Student: What is the target?

Tutor: It is a RapZ C-terminal domain-containing protein from a Chloroflexota bacterium, possibly just one domain of it. The site is mostly loops, with exposed aromatic and charged side chains.

Student: Here is the target sequence: MLLVVADIDRTAPRCAVSSFGYKHGPNSDADWVVDVRFLDNPFWVPELRPLTGLEEPVREFVMRQAAAGDFIQRLASLLGWTLQRGRDRGHNGLRVAVGCTGGRHRSVVMAEALAQQLRQQGIEVDLRHRDVERPDPR

And the starting nanobody: EVKLVESGGGLVQPGGSLRLSCAASGSTLRIIEMGWYRQTPGKQRDLVADINDKGYTAYGDSVKGRFTISRDNTKNTVYLQMNSLKPEDTAVYYCYGEFYLDLDYWGQGTQVTVSS

Here is the predicted structure of the unmutated complex.
Amino acid sequence: MLLVVADIDRTAPRCAVSSFGYKHGPNSDADWVVDVRFLDNPFWVPELRPLTGLEEPVREFVMRQAAAGDFIQRLASLLGWTLQRGRDRGHNGLRVAVGCTGGRHRSVVMAEALAQQLRQQGIEVDLRHRDVERPDPR
Amino acid sequence: EVKLVESGGGLVQPGGSLRLSCAASGSTLRIIEMGWYRQTPGKQRDLVADINDKGYTAYGDSVKGRFTISRDNTKNTVYLQMNSLKPEDTAVYYCYGEFYLDLDYWGQGTQVTVSS
């Protein structure tokens, strides 16, 4: 009788990615908090203000900034490396929070992009946008 | 540490005016934006007026044309001129500030009451 032992990566690395707005309070539950307010803010563009980072015009505005893609590439690489080190020691998860001012535009776009990059590395990602649906009649 | 101090709130008749001030003190870091939000019991804070470091302004729909935000960079102070006040403007008004490479800050709030 051949006993096939389930391999040790049955617990594939996982990452909880969340977006939030600093004006709605900190994200105290994250292991890593990253601030993406270095990006130009869609709020000051009237056509984009009522939209969210889940909508293409906002995504395009944020991602056309070279720093956005550069930041995600570097962050995803560092997180992937960190998760691999933790996997070697039986730790397979991290909680990462991406913050911007209101939590509706920049942090949403960047959290979506980060999740996509991590998933391409074979990482299971739980993605949550904490403040994207908050009424903020800016 | 940055501290935001609001002043100018109070009781006013409908149709009247008030001028709110918010002075930022402490470390003199570069201001990214400052603004005013208001909250009534049982509701979330709503944007009233906001001004960024380039002088662009944004207003809540219900206050456009009646309220004006301005700032004096030499004093690190923003002002909210509130004209043609209505009972619906009754709320606690909070100053908010975002500073370069620092935390966000909220003032303690000042009560504005519009009542006949």

How do they meet?

Tutor: All structures and outcomes here are computed, with no experiment behind them. Numbering is sequential along each chain, not an antibody scheme. The binder's CDR2 lies against target F43 and W44, its E98 and D104 in CDR3 form salt bridges with target R37, and its framework Y37 hydrogen-bonds to target K23 and R138.

Student: What does the first round of binder substitutions, Y56N/E98F/D104G, do?

Tutor: Predicted affinity falls sharply. Y56 rested on target W44, and both acids paired with target R37. No reliable pose emerges, plausibly because these anchors go together. The starting design remains the incumbent, our best so far.

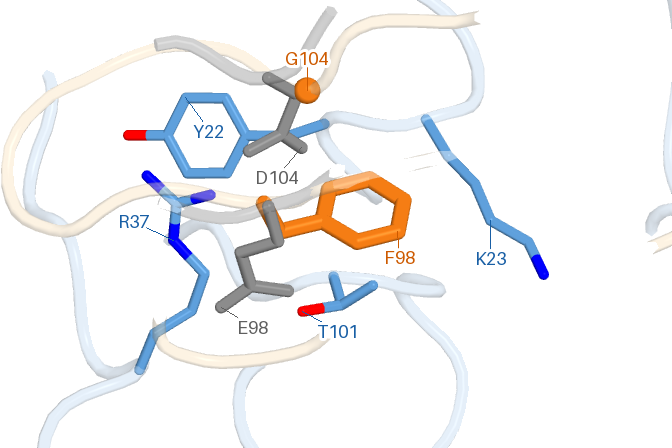
E98F/D104G near target Y22, K23, R37 and T101, with old side chains gray, new ones orange and target residues blue. Here and below, any dashes link polar atoms that lie close in one sampled model; the text follows the consensus of the predictions, so the two can differ.

Student: And D102Q/L103D in CDR3?

Tutor: It is a better predicted binder and becomes the incumbent. Neither position touches the target consistently, before or after, so contacts don't explain the gain.

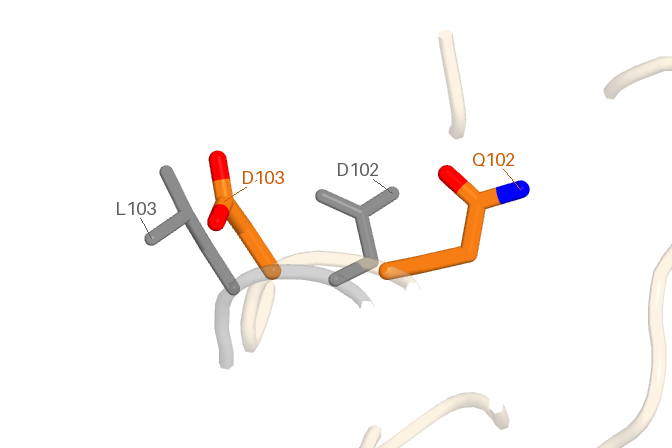
D102Q/L103D, with no target residue close enough to draw.

Student: What about Y56F/Y96W?

Tutor: It underperforms in silico and is dropped. Y56 lay against target W44 and Y96 against target K23, but the variant has no dependable pose. Either the missing hydroxyl or the bulkier ring could be responsible.

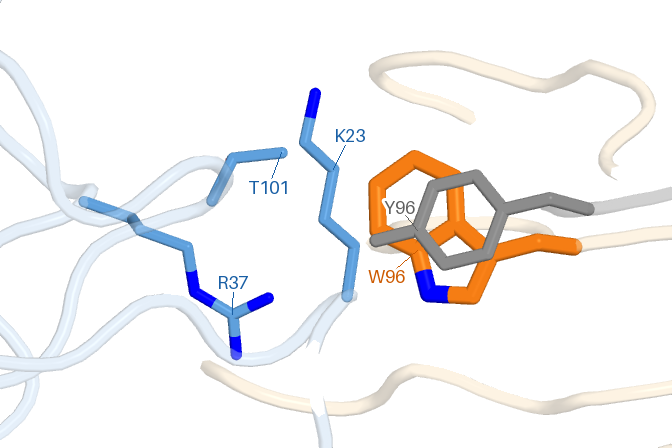
Y96W near target K23, R37 and T101.

Student: How does K54G/Q102D/D103L fare?

Tutor: The calculation strongly disfavors it, and no trustworthy pose appears. None of these residues had a steady contact. Undoing the earlier CDR3 gain may contribute, as may a more flexible CDR2.

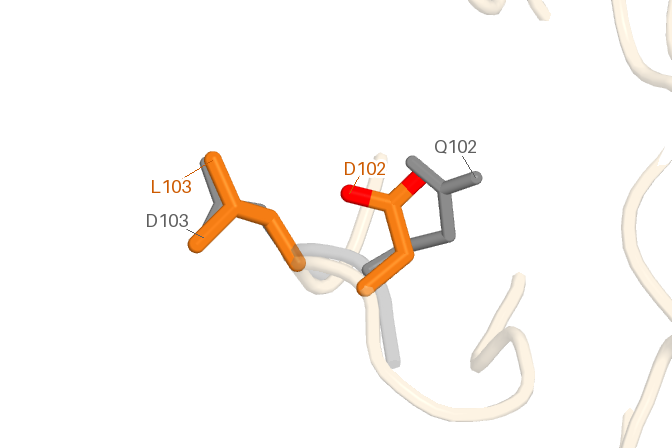
Q102D/D103L, with no target residue within drawing range.

Student: What happens with N52D/D104S?

Tutor: Predicted affinity rises, and both substitutions are kept. In CDR2, D52 still lies against target W44 and adds a hydrogen bond to it. S104 gives up the salt bridge to target R37 and hydrogen-bonds to the backbone of target Y22 and K23, where a small hydroxyl seems to fit.

The pose shifts too. Binder I32 meets target R37, K54 pairs with target D40, and A58 reaches target W44. Meanwhile binder E33 leaves W44, and E98 loses its packing against R37 and its hydrogen bond to target T101. The gain may belong to the whole rearrangement.

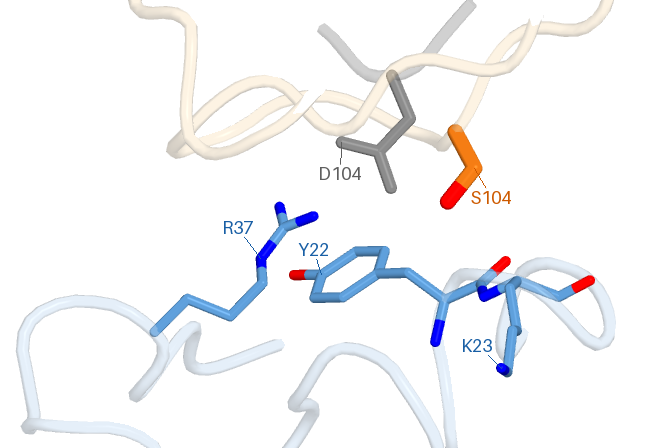
D104S near target Y22, K23 and R37.

Student: And F99L/D103S?

Tutor: That is a poorer predicted binder, so the incumbent stays. Position 99 keeps its backbone hydrogen bond to target R37, position 103 only grazes the target either way, and binder E33 regains target W44. The contacts leave the decline unexplained.

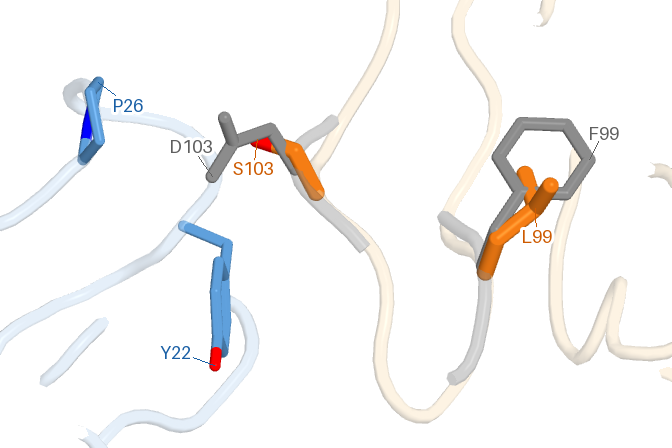
F99L/D103S near target Y22 and P26.

Student: What comes of Y56R/F99I/Y100F?

Tutor: It outperforms the incumbent in silico and replaces it. R56 still rests on target W44 and adds a salt bridge to target D40. Arginine can do both, with a flat, charged tip on a long chain. I99 keeps the backbone bond to target R37, while F100 adds R37 to the tyrosine's contacts with target D35 and F38. The binder loses D52's hydrogen bond and K54's salt bridge, so R56 takes over at D40, though no substitution earns the credit alone.

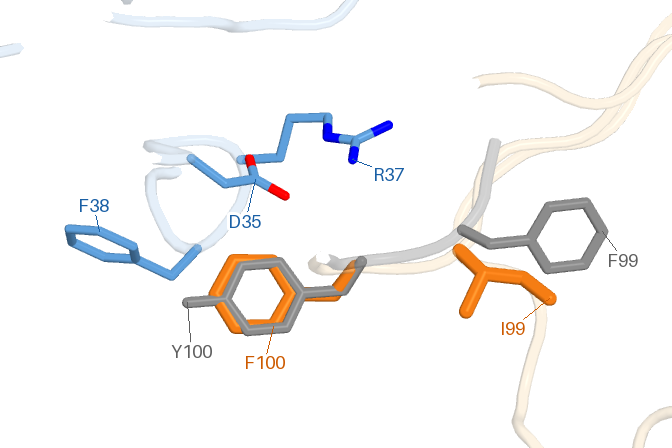
Y100F/F99I near target D35, R37 and F38.

Student: What does D50A/Y59D bring?

Tutor: The calculation favors it, and it is carried forward. Position 50 touches target W44 before and after, but alanine probably spares the cost of burying an acid against the ring. Position 59 has no steady contact in either form. In the framework, binder Y37 now nestles against target K23, and L47 against target F43.

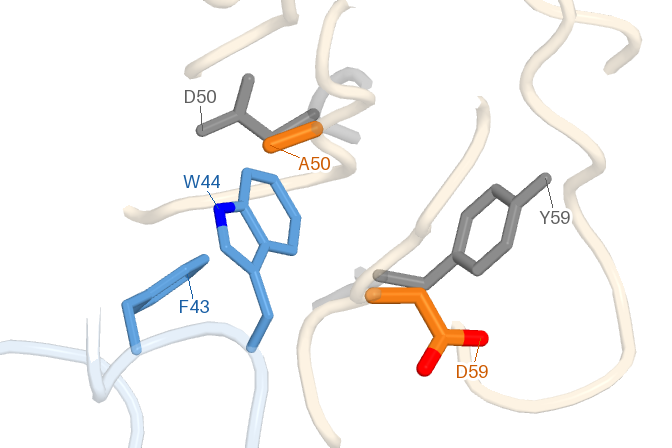
D50A/Y59D near target F43 and W44.

Student: How about E98A/S104R?

Tutor: It is a much poorer predicted binder and is discarded. E98 paired with target R37 and touched target T101, while S104 held the backbone of target Y22 and K23. The binder now sits differently, with A98 brushing target L3 and R104 against target L2. Removing an acid and adding a base probably suits the positive K23 and R37 patch badly.

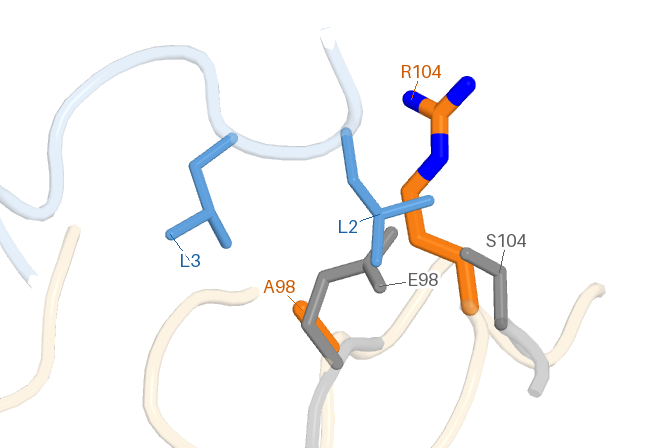
E98A/S104R near target L2 and L3, with the old binder laid onto the new pose.

Student: And D52N/L101G?

Tutor: Predicted affinity falls, leaving the incumbent in place. N52 still touches target W44. G101 keeps the backbone hydrogen bond to target D35 but loses leucine's packing there. Binder R56 also loses its bridge to target D40, perhaps because D52 helped position it.

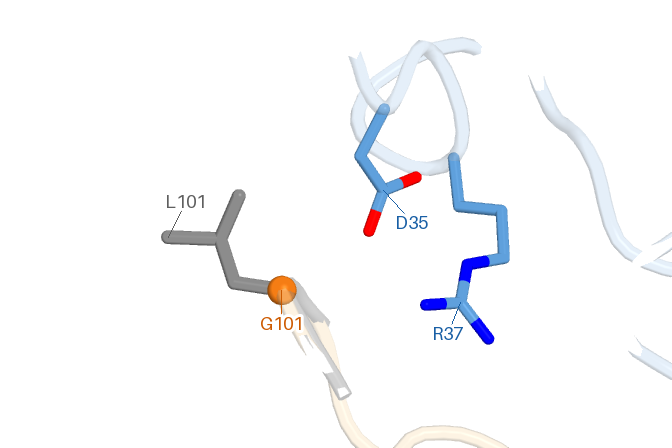
L101G near target D35 and R37.

Student: What if D52N comes with R56K?

Tutor: D52N/R56K underperforms badly in silico and is set aside. Both positions still touch target W44, but K56 hydrogen-bonds to its backbone instead of pairing with target D40. A positive charge alone seems insufficient, although D52N clouds the comparison.

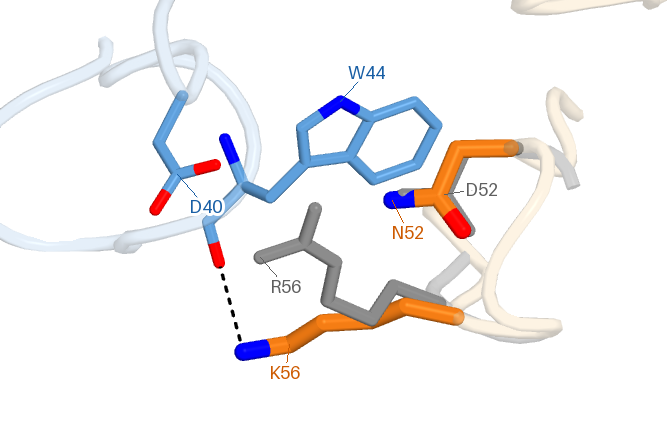
R56K/D52N near target D40 and W44.

Student: What about L101R/Q102F?

Tutor: Predicted affinity drops steeply, so neither is kept. R101 loses leucine's packing and backbone bond with target D35, despite the opposite charges. F102 retains glutamine's backbone bond to target R37, and binder E98 gains a hydrogen bond to target T101. However, binder I32 and I99 release R37 and the R56 bridge breaks, suggesting a wider disturbance.

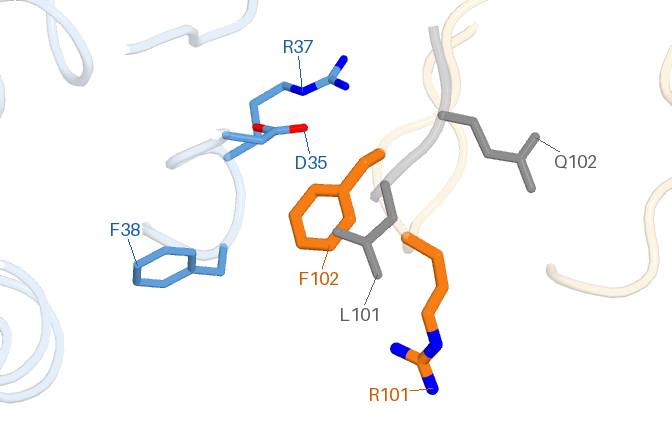
Q102F/L101R near target D35, R37 and F38, with the old binder laid onto the new pose.

Student: How does R56E/I99F do?

Tutor: It is heavily disfavored by the calculation. E56 loses the bridge to target D40, which likely repels it, and only skims target W44. F99 loses the backbone bond to target R37, though phenylalanine made it in earlier designs. Binder L47, A50 and F100 shed contacts too, and a bridge from binder E33 to target R138 doesn't compensate.

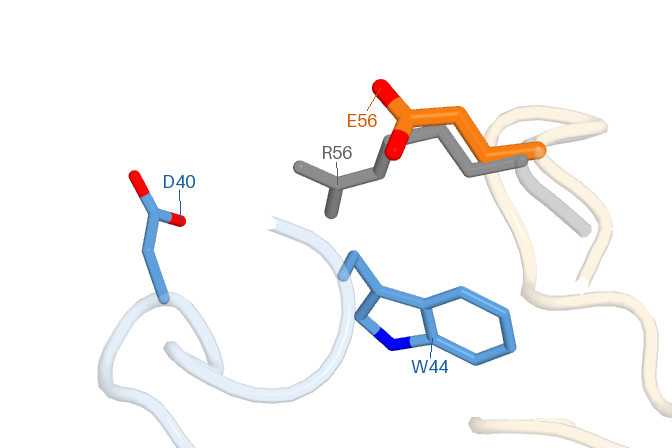
R56E near target D40 and W44.

Student: And L101V/S104I?

Tutor: This is a far poorer predicted binder than the incumbent. V101 keeps the backbone bond to target D35 but not the packing. I104 lies against target Y22 and K23 without a hydroxyl to bond to their backbone. Binder E98 gains contacts with target R37 and T101, but I32 and I99 lose R37, suggesting that the loop sits differently.

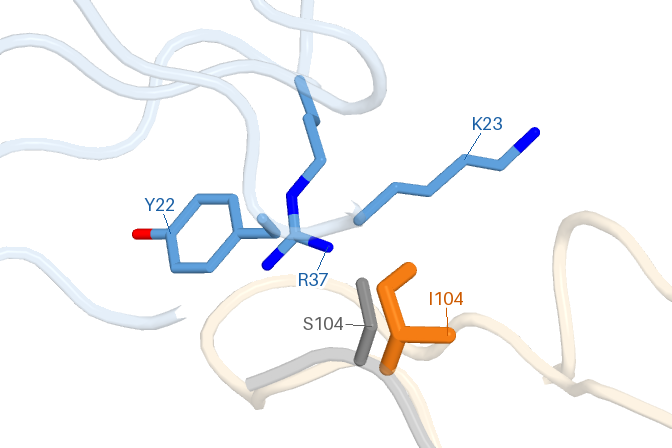
S104I near target Y22, K23 and R37.

Student: What does E33R/Y96N do?

Tutor: Predicted affinity falls a long way, and the incumbent holds. In CDR1, E33 touched target W44. R33 instead meets target F43 and T101 and brings its charge close to target K23, a likely repulsion. N96 loses tyrosine's faint contact with K23, and binder A50 leaves W44.

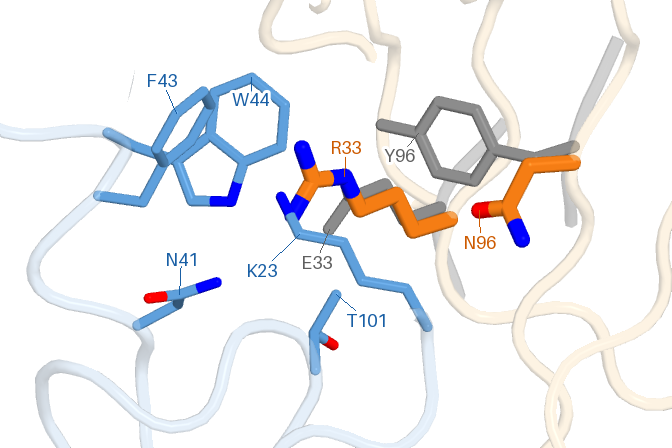
E33R/Y96N near target K23, N41, F43, W44 and T101.

Student: How about R56G/E98F?

Tutor: It greatly underperforms in silico, with no reliable pose. The substitutions remove the salt bridges to target D40 and R37, which probably help orient the binder.

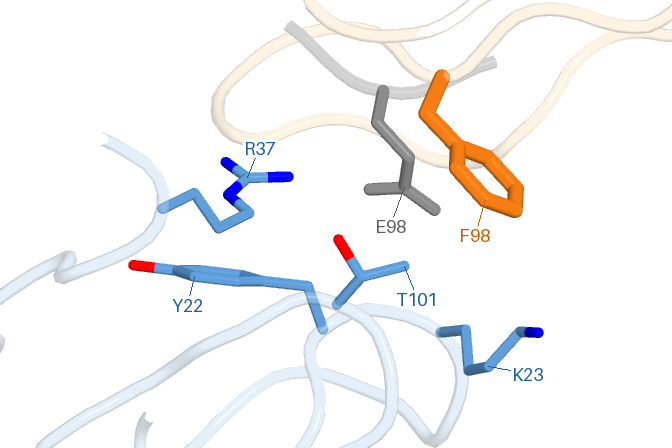
E98F near target Y22, K23, R37 and T101.

Student: And D52I/E98W?

Tutor: The calculation strongly disfavors it, again without a credible pose. D52 lay against target W44, and E98 paired with target R37. Tryptophan cannot supply that charge and may be too bulky, though D52I could contribute.

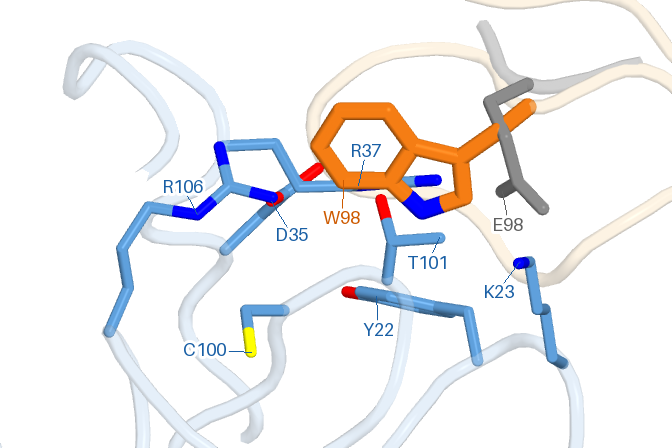
E98W near target Y22, K23, D35, R37, C100, T101 and R106, with the variant laid onto the earlier pose.

Student: Which design is best overall?

Tutor: The one from the D50A/Y59D round, a far better predicted binder than the start, with a confidently modelled interface. It carries D50A/N52D/Y56R/Y59D/F99I/Y100F/D102Q/L103D/D104S.

Its sequence is: EVKLVESGGGLVQPGGSLRLSCAASGSTLRIIEMGWYRQTPGKQRDLVAAIDDKGRTADGDSVKGRFTISRDNTKNTVYLQMNSLKPEDTAVYYCYGEIFLQDSYWGQGTQVTVSS

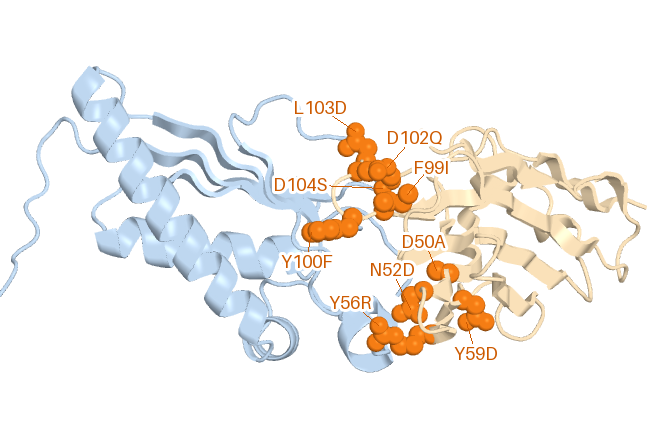
The final complex, with the target pale blue, the binder pale orange and side chains that differ from the start as orange spheres.

Student: So what does this target want from a binder?

Tutor: Around target F43 and W44, the predictions favor nonpolar packing from binder L47, A50 and A58, with aspartate at 52 and an arginine at 56 that also reaches target D40. In CDR3, they favor glutamate at 98 for target R37, backbone hydrogen bonds from 99, 101 and 102, phenylalanine at 100 against target F38, and leucine at 101 against target D35. Binder S104 suits the backbone of target Y22 and K23, while Y37 and W106 flank K23.

The predictions disfavor designs that remove the acid at 98, replace R56, shorten or charge L101, put bulk at 104, or bring positive charge near target K23. Since the substitutions always come in groups, each single-position preference is an inference.